A nanobody against ribose 5-phosphate isomerase B

The starting design is a 113-residue nanobody modelled on a largely helical surface of ribose 5-phosphate isomerase B from candidate-phyla bacteria. The structures and binding effects described here are computed, not measured, and may be mistaken.

Target: MIYLGADHRGYNLKEEIKKFLTENGQSFEDMGNFKYDQNDDYTDFAKLVAEKVSQNPESDKGILICGSGVGVDIAANKFRGVRSALADDIETAKQSREHDDTNVLSLPSDEVDFALAQKIVSVWLSTPFSNGEKYKRRIDKME

Starting design: EVQLVESGGGVVQPGGSLRLSCVASRIIDDYFVRAWYRQTPGNQRDWLATIWESGPTNYADSVKGRFTVSRDNAKNTVYLQMNSLRPEDTALYYCRDSLNNYWGQGTLVTVSS

Computed backbone of the complex, before any changes:
């Protein structure tokens, strides 16, 4: 399952990503926000997504969006088993999957438009972990 | 600028098979998401299958287990293998570049006895 979350600064991009996922048959659950509210807090939505991913970190994934991406990334990584990557480009997203087996993608809506977001998301979701021994060892040390 | 061309449609009996091809006129970038849709008269296009950059695939419930999407990057081609065809599979089949929102002209598949 893929869980989505965004604050007010990520709301429009989240809604565009939902359309992209739907049009390609990828199921997801939107954890909020559900409307634009300039007073909302990114931590509320990051927590909802990270809680879900933490329950099944090997199979479930999350996508989190705020202005800089930094806040949701920090918040998500406080949850056991969550490995969030902040990515504003395709190569970082790809490498985060191949090397770090990331299960949450944090996107900066201030830096990434929908055209780039589509590519980042598609690459991140479809790239398998490389299963290299050194990467497994490094991940084990994070636990 | 980029054109998608479907081919491989035709007339087949129920229970038969067809393989559709979708060829892109040029590579837009190193990343792609390709989808297959179909349309019956008087209805909107229905999503059938998607193949993602690294190979993962998604299928609509109506075709799962009967249709398979695959690709040949050397030929810039995506395929739809359709098995166990039914009369309700009769439609105009479209290929879509989901990242750039390009559509082909479609190829007709008719399943009839």
């Amino acid at each position: 399952m893929i869980y989505l979350g965004a604050d007010h600064r990520g709301y429009n991009l989240k809604e565009e990503i939902k359309k992209f996922l739907t049009e390609n048959g990828q199921s997801f659950e939107d954890m909020g926000n559900f409307k634009y509210d300039q007073n909302d807090d990114y931590t509320d939505f990051a927590k909802l997504v990270a809680e879900k991913v933490s329950q099944n970190p090997e199979s479930d994934k999350g996508i989190l969006i705020c202005g800089s991406g930094v806040g949701v990334d920090i918040a998500a990584n406080k949850f056991r088993g969550v490995r969030s990557a902040l990515a504003d480009d395709i190569e970082t997203a790809k490498q985060s999957r191949e090397h770090d087996d990331t299960n949450v993608l944090s996107l900066p809506s201030d830096e990434v438009d929908f055209a780039l977001a589509q590519k980042i998301v598609s690459v991140w979701l479809s790239t398998p972990f490389s299963n290299g021994e050194k990467y497994k060892r490094r991940i084990d040390k994070m636990e | 600028e980029v054109q998608l061309v479907e081919s491989g449609g035709g007339v087949v009996q129920p229970g038969g098979s067809l393989r559709l091809s979708c060829v892109a006129s040029r590579i837009i970038d190193d990343y792609f998401v390709r989808a297959w849709y179909r349309q019956t008269p008087g209805n909107q296009r229905d999503w059938l299958a998607t193949i993602w950059e690294s190979g993962p695939t998604n299928y609509a419930d109506s075709v799962k287990g009967r249709f398979t999407v695959s690709r040949d990057n050397a030929k810039n081609t995506v395929y739809l293998q359709m098995n166990s065809l039914r009369p309700e599979d009769t439609a105009l089949y479209y290929c879509r570049d989901s990242l750039n929102n390009y559509w082909g002209q479609g190829t007709l598949v008719t399943v009839s006895s």

Numbering is sequential along each chain, not by an antibody scheme. The binder's CDR2 lies across target residues Phe20, Asn24, Gly25, Gln26, Ser122 and Ser126. CDR1 reaches Ile90, Lys119 and Val123, while CDR3 meets Phe20, Glu23, Asn24, Gln118 and Lys119. From the binder's framework, Tyr37 hydrogen-bonds to the backbone of target Glu23, and Trp47 rests against target Asn24 and Gly25. Each variant is made from, and compared with, the best design so far, the incumbent.

1. The first variant has alanine in place of Asn58, which hydrogen-bonds to the target's Gln26 and Asn24 backbone, and tyrosine in place of Leu99, which lies against target Phe20, Gln118 and Lys119. The pair is strongly disfavored by the calculation. No reliable binding arrangement emerges, and neither mutation can be singled out.

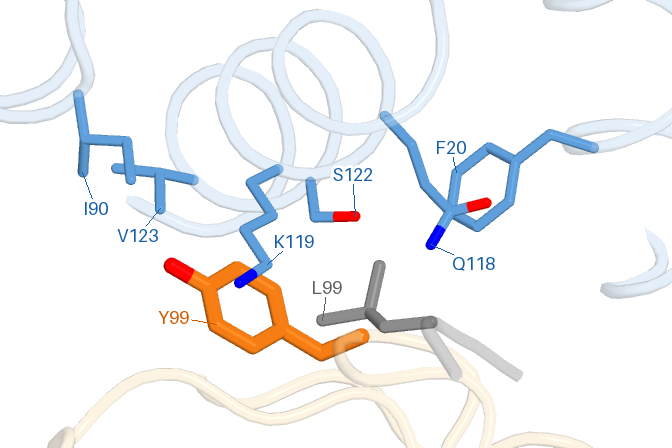
Tyrosine in place of Leu99 near target Phe20, Gln118 and Lys119, with the old side chain gray, the new orange and the target's residues blue. Each close-up shows one of several predicted models, with close polar atoms joined by dashes; the discussion ignores those that don't recur across predictions.

2. Tyrosine in place of Glu53, which grazes target Val123 and Ser126, accompanies threonine in place of Ser98, which hydrogen-bonds to target Asn24 and Gln118. The calculation favors this variant, and it becomes the incumbent. Tyr53 lies against target Val123 and hydrogen-bonds to target Lys94. Thr98 drops the Gln118 bond but both bonds to and nestles against Asn24, and binder Trp52 gains contact with target Ser126. Either mutation could contribute.

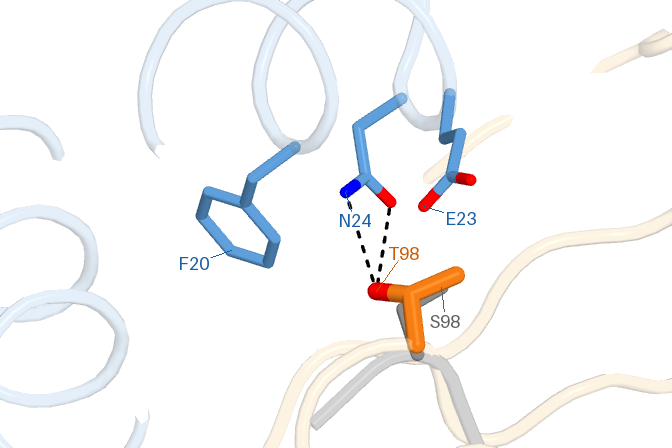
Threonine in place of Ser98, with target Phe20, Glu23 and Asn24.

3. Next come serine in place of Asp29, the salt-bridge partner of target Lys119, and arginine in place of Thr50, which hydrogen-bonds to the backbone and side chain of target Asn24. The combination is heavily disfavored, and the binder cannot be placed with confidence. A lost charge pair, crowding by arginine, or both may be responsible.

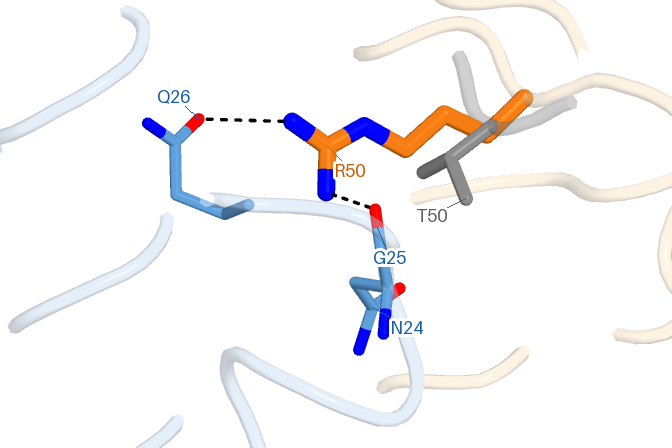
Arginine in place of Thr50, with target Asn24, Gly25 and Gln26.

4. Tyrosine in place of Trp52 shrinks a CDR2 ring that spans target Phe20, Asn24, Ser122 and Ser126. The calculation is indifferent, so tryptophan stays. Tyr52 reaches only the two serines, which suggests that a smaller aromatic ring covers enough of this patch.

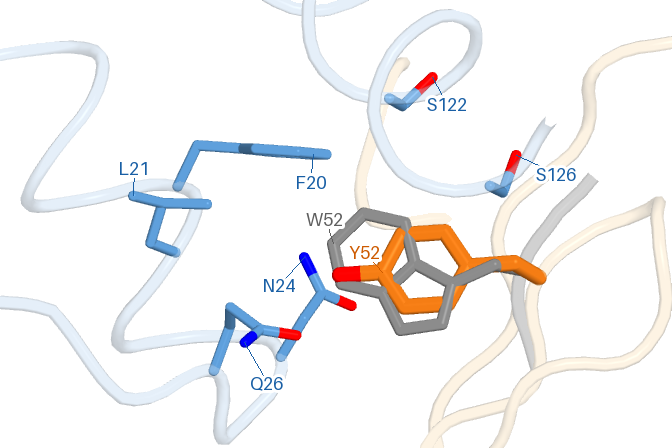
Tyrosine in place of Trp52, with target Phe20, Asn24, Ser122 and Ser126.

5. In CDR1, glycine in place of Asp29 is paired with phenylalanine in place of Tyr31; the originals meet target Lys119 and target Ile90 and Val123, respectively. The variant is disfavored. Neither new residue holds on to the target, and two CDR2 contacts also lapse. The loop may loosen without its salt bridge or the tyrosine hydroxyl.

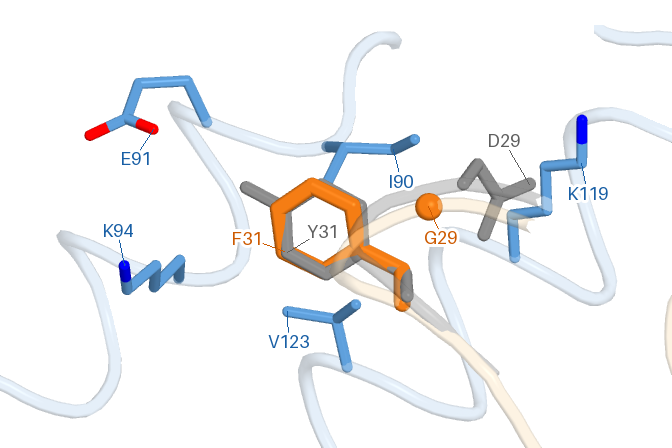
Glycine in place of Asp29 and phenylalanine in place of Tyr31, with target Ile90, Lys119 and Val123.

6. Aspartate in place of Ser54 adds a charge where the binder hydrogen-bonds to the backbone of target Ser126. The calculation disfavors it. Asp54 only brushes target Ser126, Thr127 and Pro128. A carboxylate cannot normally donate a hydrogen bond, and probably suits the exposed carbonyls at this helix end poorly.

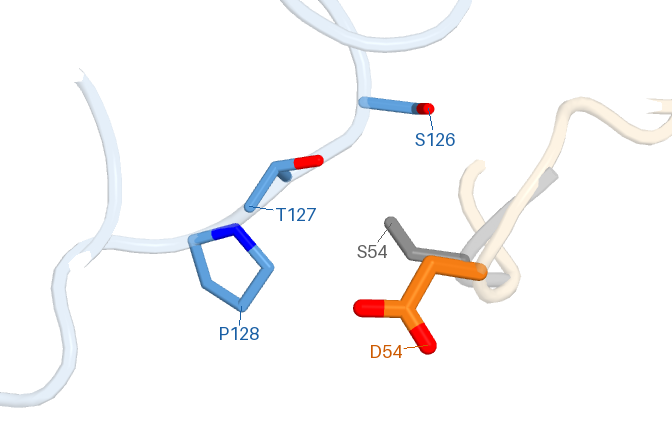
Aspartate in place of Ser54, with target Ser126, Thr127 and Pro128.

7. Leucine in place of Tyr53 alters the residue linking target Lys94 and Val123. This variant is strongly disfavored. Leu53 touches target Ser122 and Val123 but cannot hydrogen-bond to Lys94, and binder Trp52 and Asn58 each lose a contact. Hydrophobic bulk alone seems insufficient here.

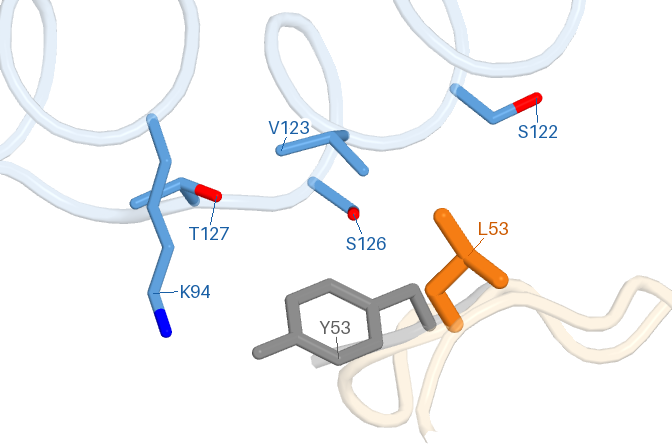
Leucine in place of Tyr53, with target Lys94, Ser122 and Val123.

8. With alanine in place of Arg96, CDR3 gives up the residue that pairs with target Glu23. The mutation is disfavored by the calculation. Ala96 makes no lasting contact, and the lost salt bridge is the simplest explanation.

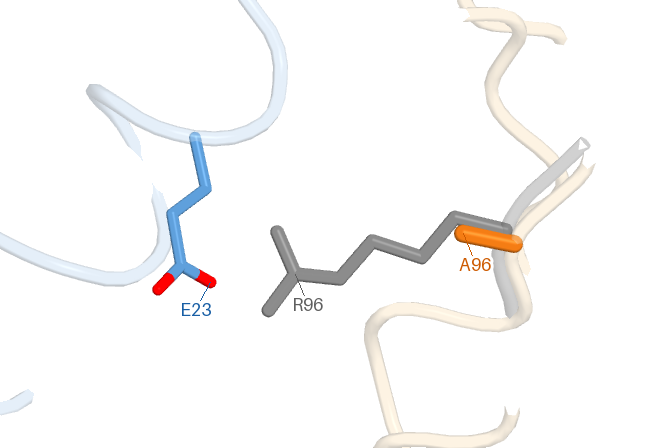
Alanine in place of Arg96, with target Glu23.

9. Arginine in place of Tyr53 comes with valine in place of Ser54, changing the partners of target Lys94, Val123 and Ser126. The calculation strongly disfavors the pair. Arg53 finds no stable partner, Val54 leans on target Pro128, and binder Pro56 leaves Ser126. Repulsion between arginine and Lys94 is plausible, although valine may share the blame.

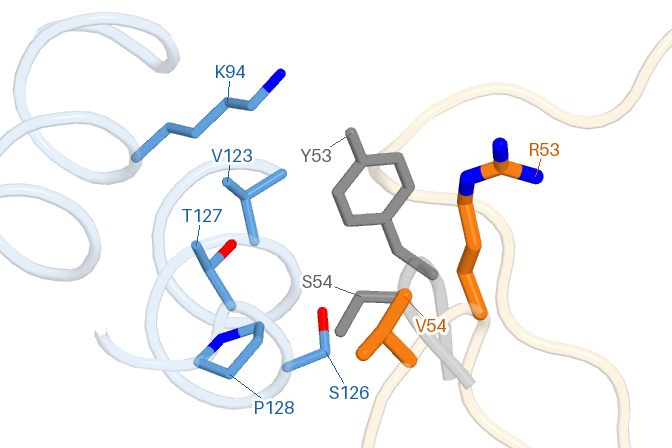
Arginine in place of Tyr53 and valine in place of Ser54, with target Lys94, Val123, Ser126 and Pro128.

10. This variant has tyrosine in place of Val33, which skims target Phe20, Asn24 and Ser122, and leucine in place of Pro56, which rests on target Ser126. It is disfavored. Tyr33 presses against all three of valine's neighbors and hydrogen-bonds to target Gln118, while Leu56 keeps the Ser126 contact. However, binder Asp29 loses its salt bridge and Thr98 its hold on target Asn24, so the new contacts appear to displace useful ones.

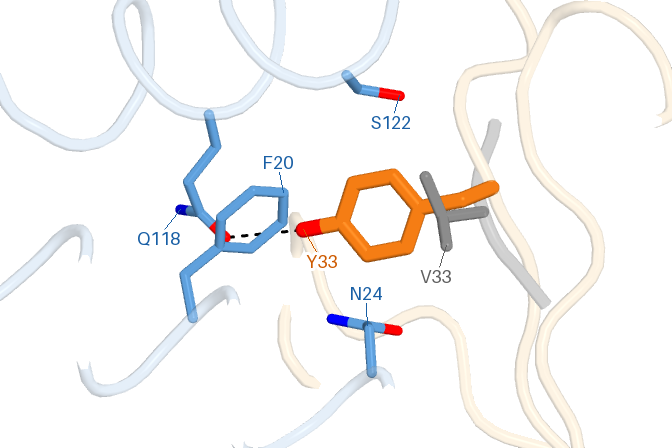
Tyrosine in place of Val33, with target Phe20, Asn24, Gln118 and Ser122.

11. Lysine in place of Tyr53 changes only the partner of target Lys94 and Val123. The variant is sharply disfavored. Lys53 does not settle on the target, and binder Asp29 and Asn58 lose their links to target Lys119 and Gln26. As with arginine, the ring is gone and a positive charge near Lys94 probably adds to the cost.

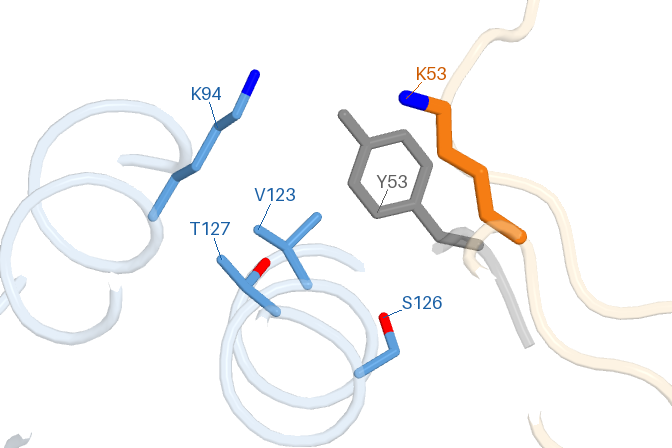
Lysine in place of Tyr53, with target Lys94 and Val123.

12. Glycine in place of Ser54 removes the side chain beside the backbone of target Ser126. The calculation shows no preference, and serine is retained. Gly54 hydrogen-bonds to Ser126 through its own backbone, suggesting that a small, uncharged residue able to make such a bond is sufficient.

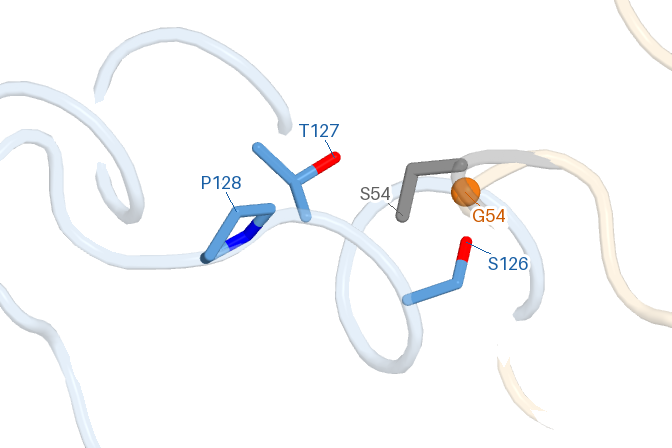
Glycine in place of Ser54, with target Ser126, Thr127 and Pro128.

13. Leucine in place of Pro56, beside target Ser126, now joins proline in place of Leu99, beside target Phe20, Gln118 and Lys119. The result is neither favored nor disfavored, and the incumbent stands. Leu56 has no persistent contact, while Pro99 keeps Phe20 and makes a backbone hydrogen bond to Gln118. Both mutations may be tolerated, or their effects may cancel.

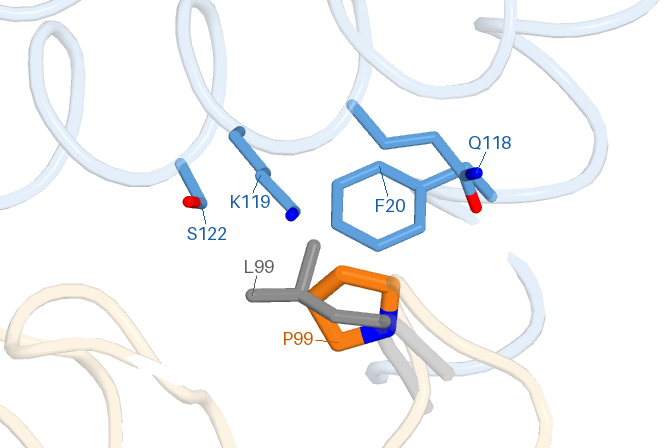
Proline in place of Leu99, with target Phe20, Gln118 and Lys119.

14. Asparagine in place of Arg96 offers target Glu23 a shorter, neutral partner. The calculation disfavors it. Asn96 stays out of contact, and binder Tyr37 and Thr50 lose their hydrogen bonds to the target backbone, despite new contacts from binder Tyr31 and Thr98. Together with the alanine variant, this points to a need for arginine's charge and reach.

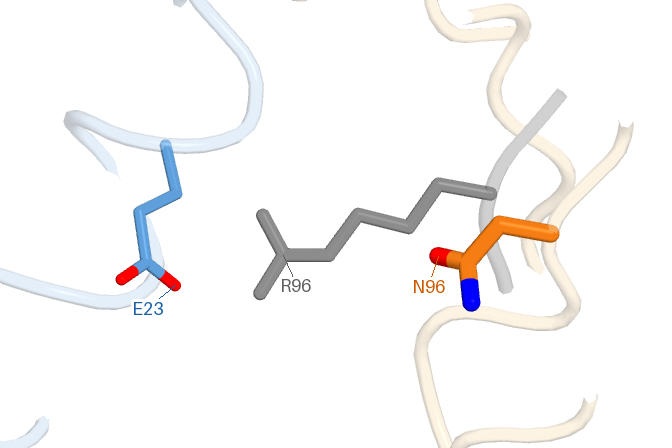
Asparagine in place of Arg96, with target Glu23.

15. Tyrosine in place of Val33 is now tested alone, at the position skimming target Phe20, Asn24 and Ser122. It is disfavored. The ring contacts Phe20 and Ser122 and hydrogen-bonds to target Gln118, but binder Thr98 again loses Asn24, and Thr50 loses its bond to that residue's backbone. The larger side chain probably disturbs the fit around Asn24.

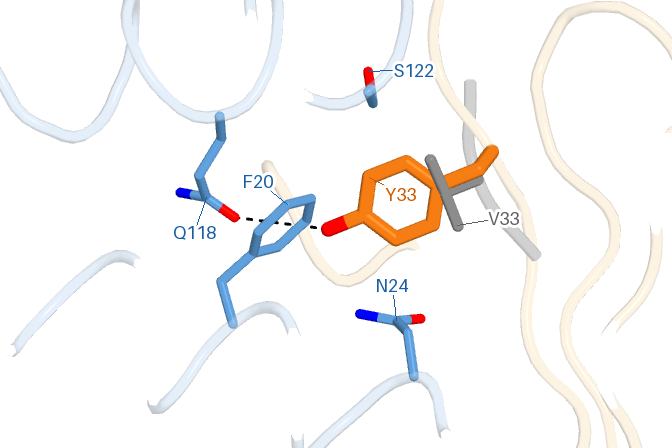
Tyrosine in place of Val33, with target Phe20, Asn24, Gln118 and Ser122.

16. Leucine in place of Asn58 puts a nonpolar group where the binder hydrogen-bonds to the target's Gln26 and Asn24 backbone. This variant is favored by the calculation and becomes the incumbent. Leu58 lies against Gln26; both bonds are gone, as is that from binder Thr50 to the Asn24 side chain. Perhaps exposed hydrogen bonds, competing with water, are worth less here than nonpolar contact.

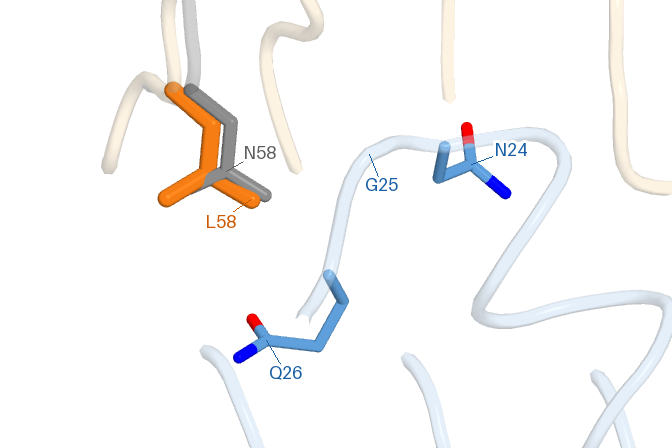
Leucine in place of Asn58, with target Asn24, Gly25 and Gln26.

17. Methionine in place of Pro56 changes another CDR2 residue, one resting on target Ser126. The calculation favors it, and it is carried forward. Met56 touches the same residue, so the contacts do not explain the gain. Its flexible, unbranched chain may fit better than proline or leucine.

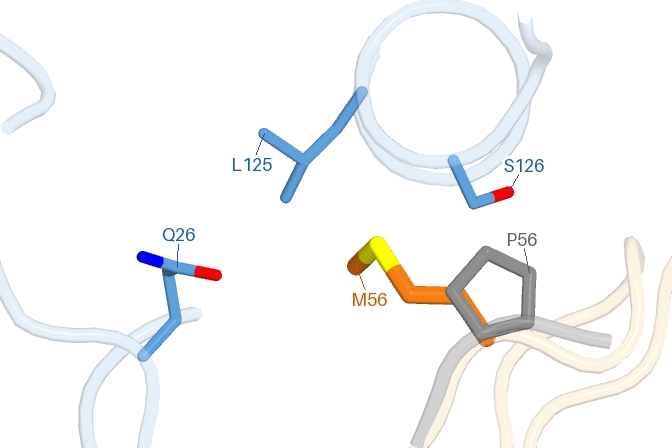
Methionine in place of Pro56, with target Gln26, Leu125 and Ser126.

18. Alanine in place of Trp52 removes a ring that now covers target Phe20, Asn24, Ser122, Leu125 and Ser126. The variant is strongly disfavored. Ala52 only grazes Ser126. Since tyrosine is tolerated, the patch appears to need a broad side chain, though not necessarily tryptophan.

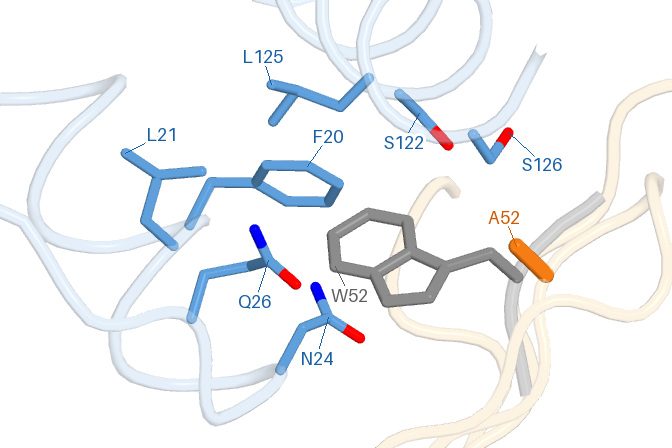
Alanine in place of Trp52, with target Phe20, Asn24, Ser122, Leu125 and Ser126.

The best design overall is variant 17, which carries Tyr53, Met56, Leu58 and Thr98. The calculation strongly favors it over the starting design and models its interface with confidence.

Final design: EVQLVESGGGVVQPGGSLRLSCVASRIIDDYFVRAWYRQTPGNQRDWLATIWYSGMTLYADSVKGRFTVSRDNAKNTVYLQMNSLRPEDTALYYCRDTLNNYWGQGTLVTVSS

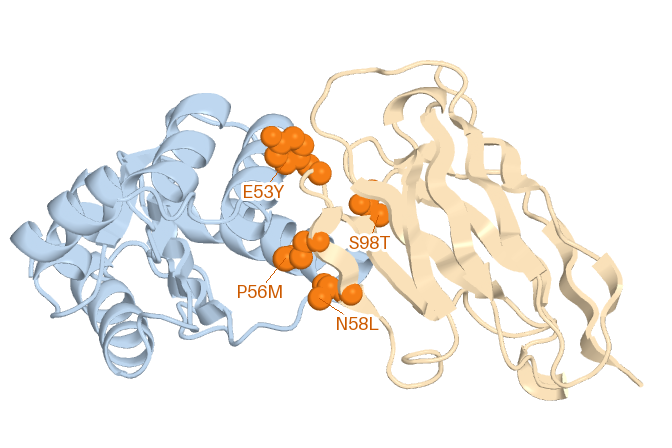
The final complex, with the target pale blue, the binder pale orange and the side chains that differ from the start as orange spheres.

On this target, the predictions favor two aromatic residues in the binder's CDR2: tryptophan or tyrosine at 52, over the patch around target Ser122 and Ser126, and tyrosine at 53, between target Val123 and Lys94. They also favor serine or glycine at binder position 54, methionine at 56, leucine at 58, and arginine at 96 opposite target Glu23. Binder Asp29, Tyr31, Thr50, Thr98 and Leu99 complete the modelled interface with framework Tyr37 and Trp47, but none is tested alone.

The predictions argue against alanine at binder position 52, leucine or a positive charge at 53, aspartate at 54, and a short neutral residue at 96. They also disfavor tyrosine at 33, whose added contacts come at the expense of those around target Asn24.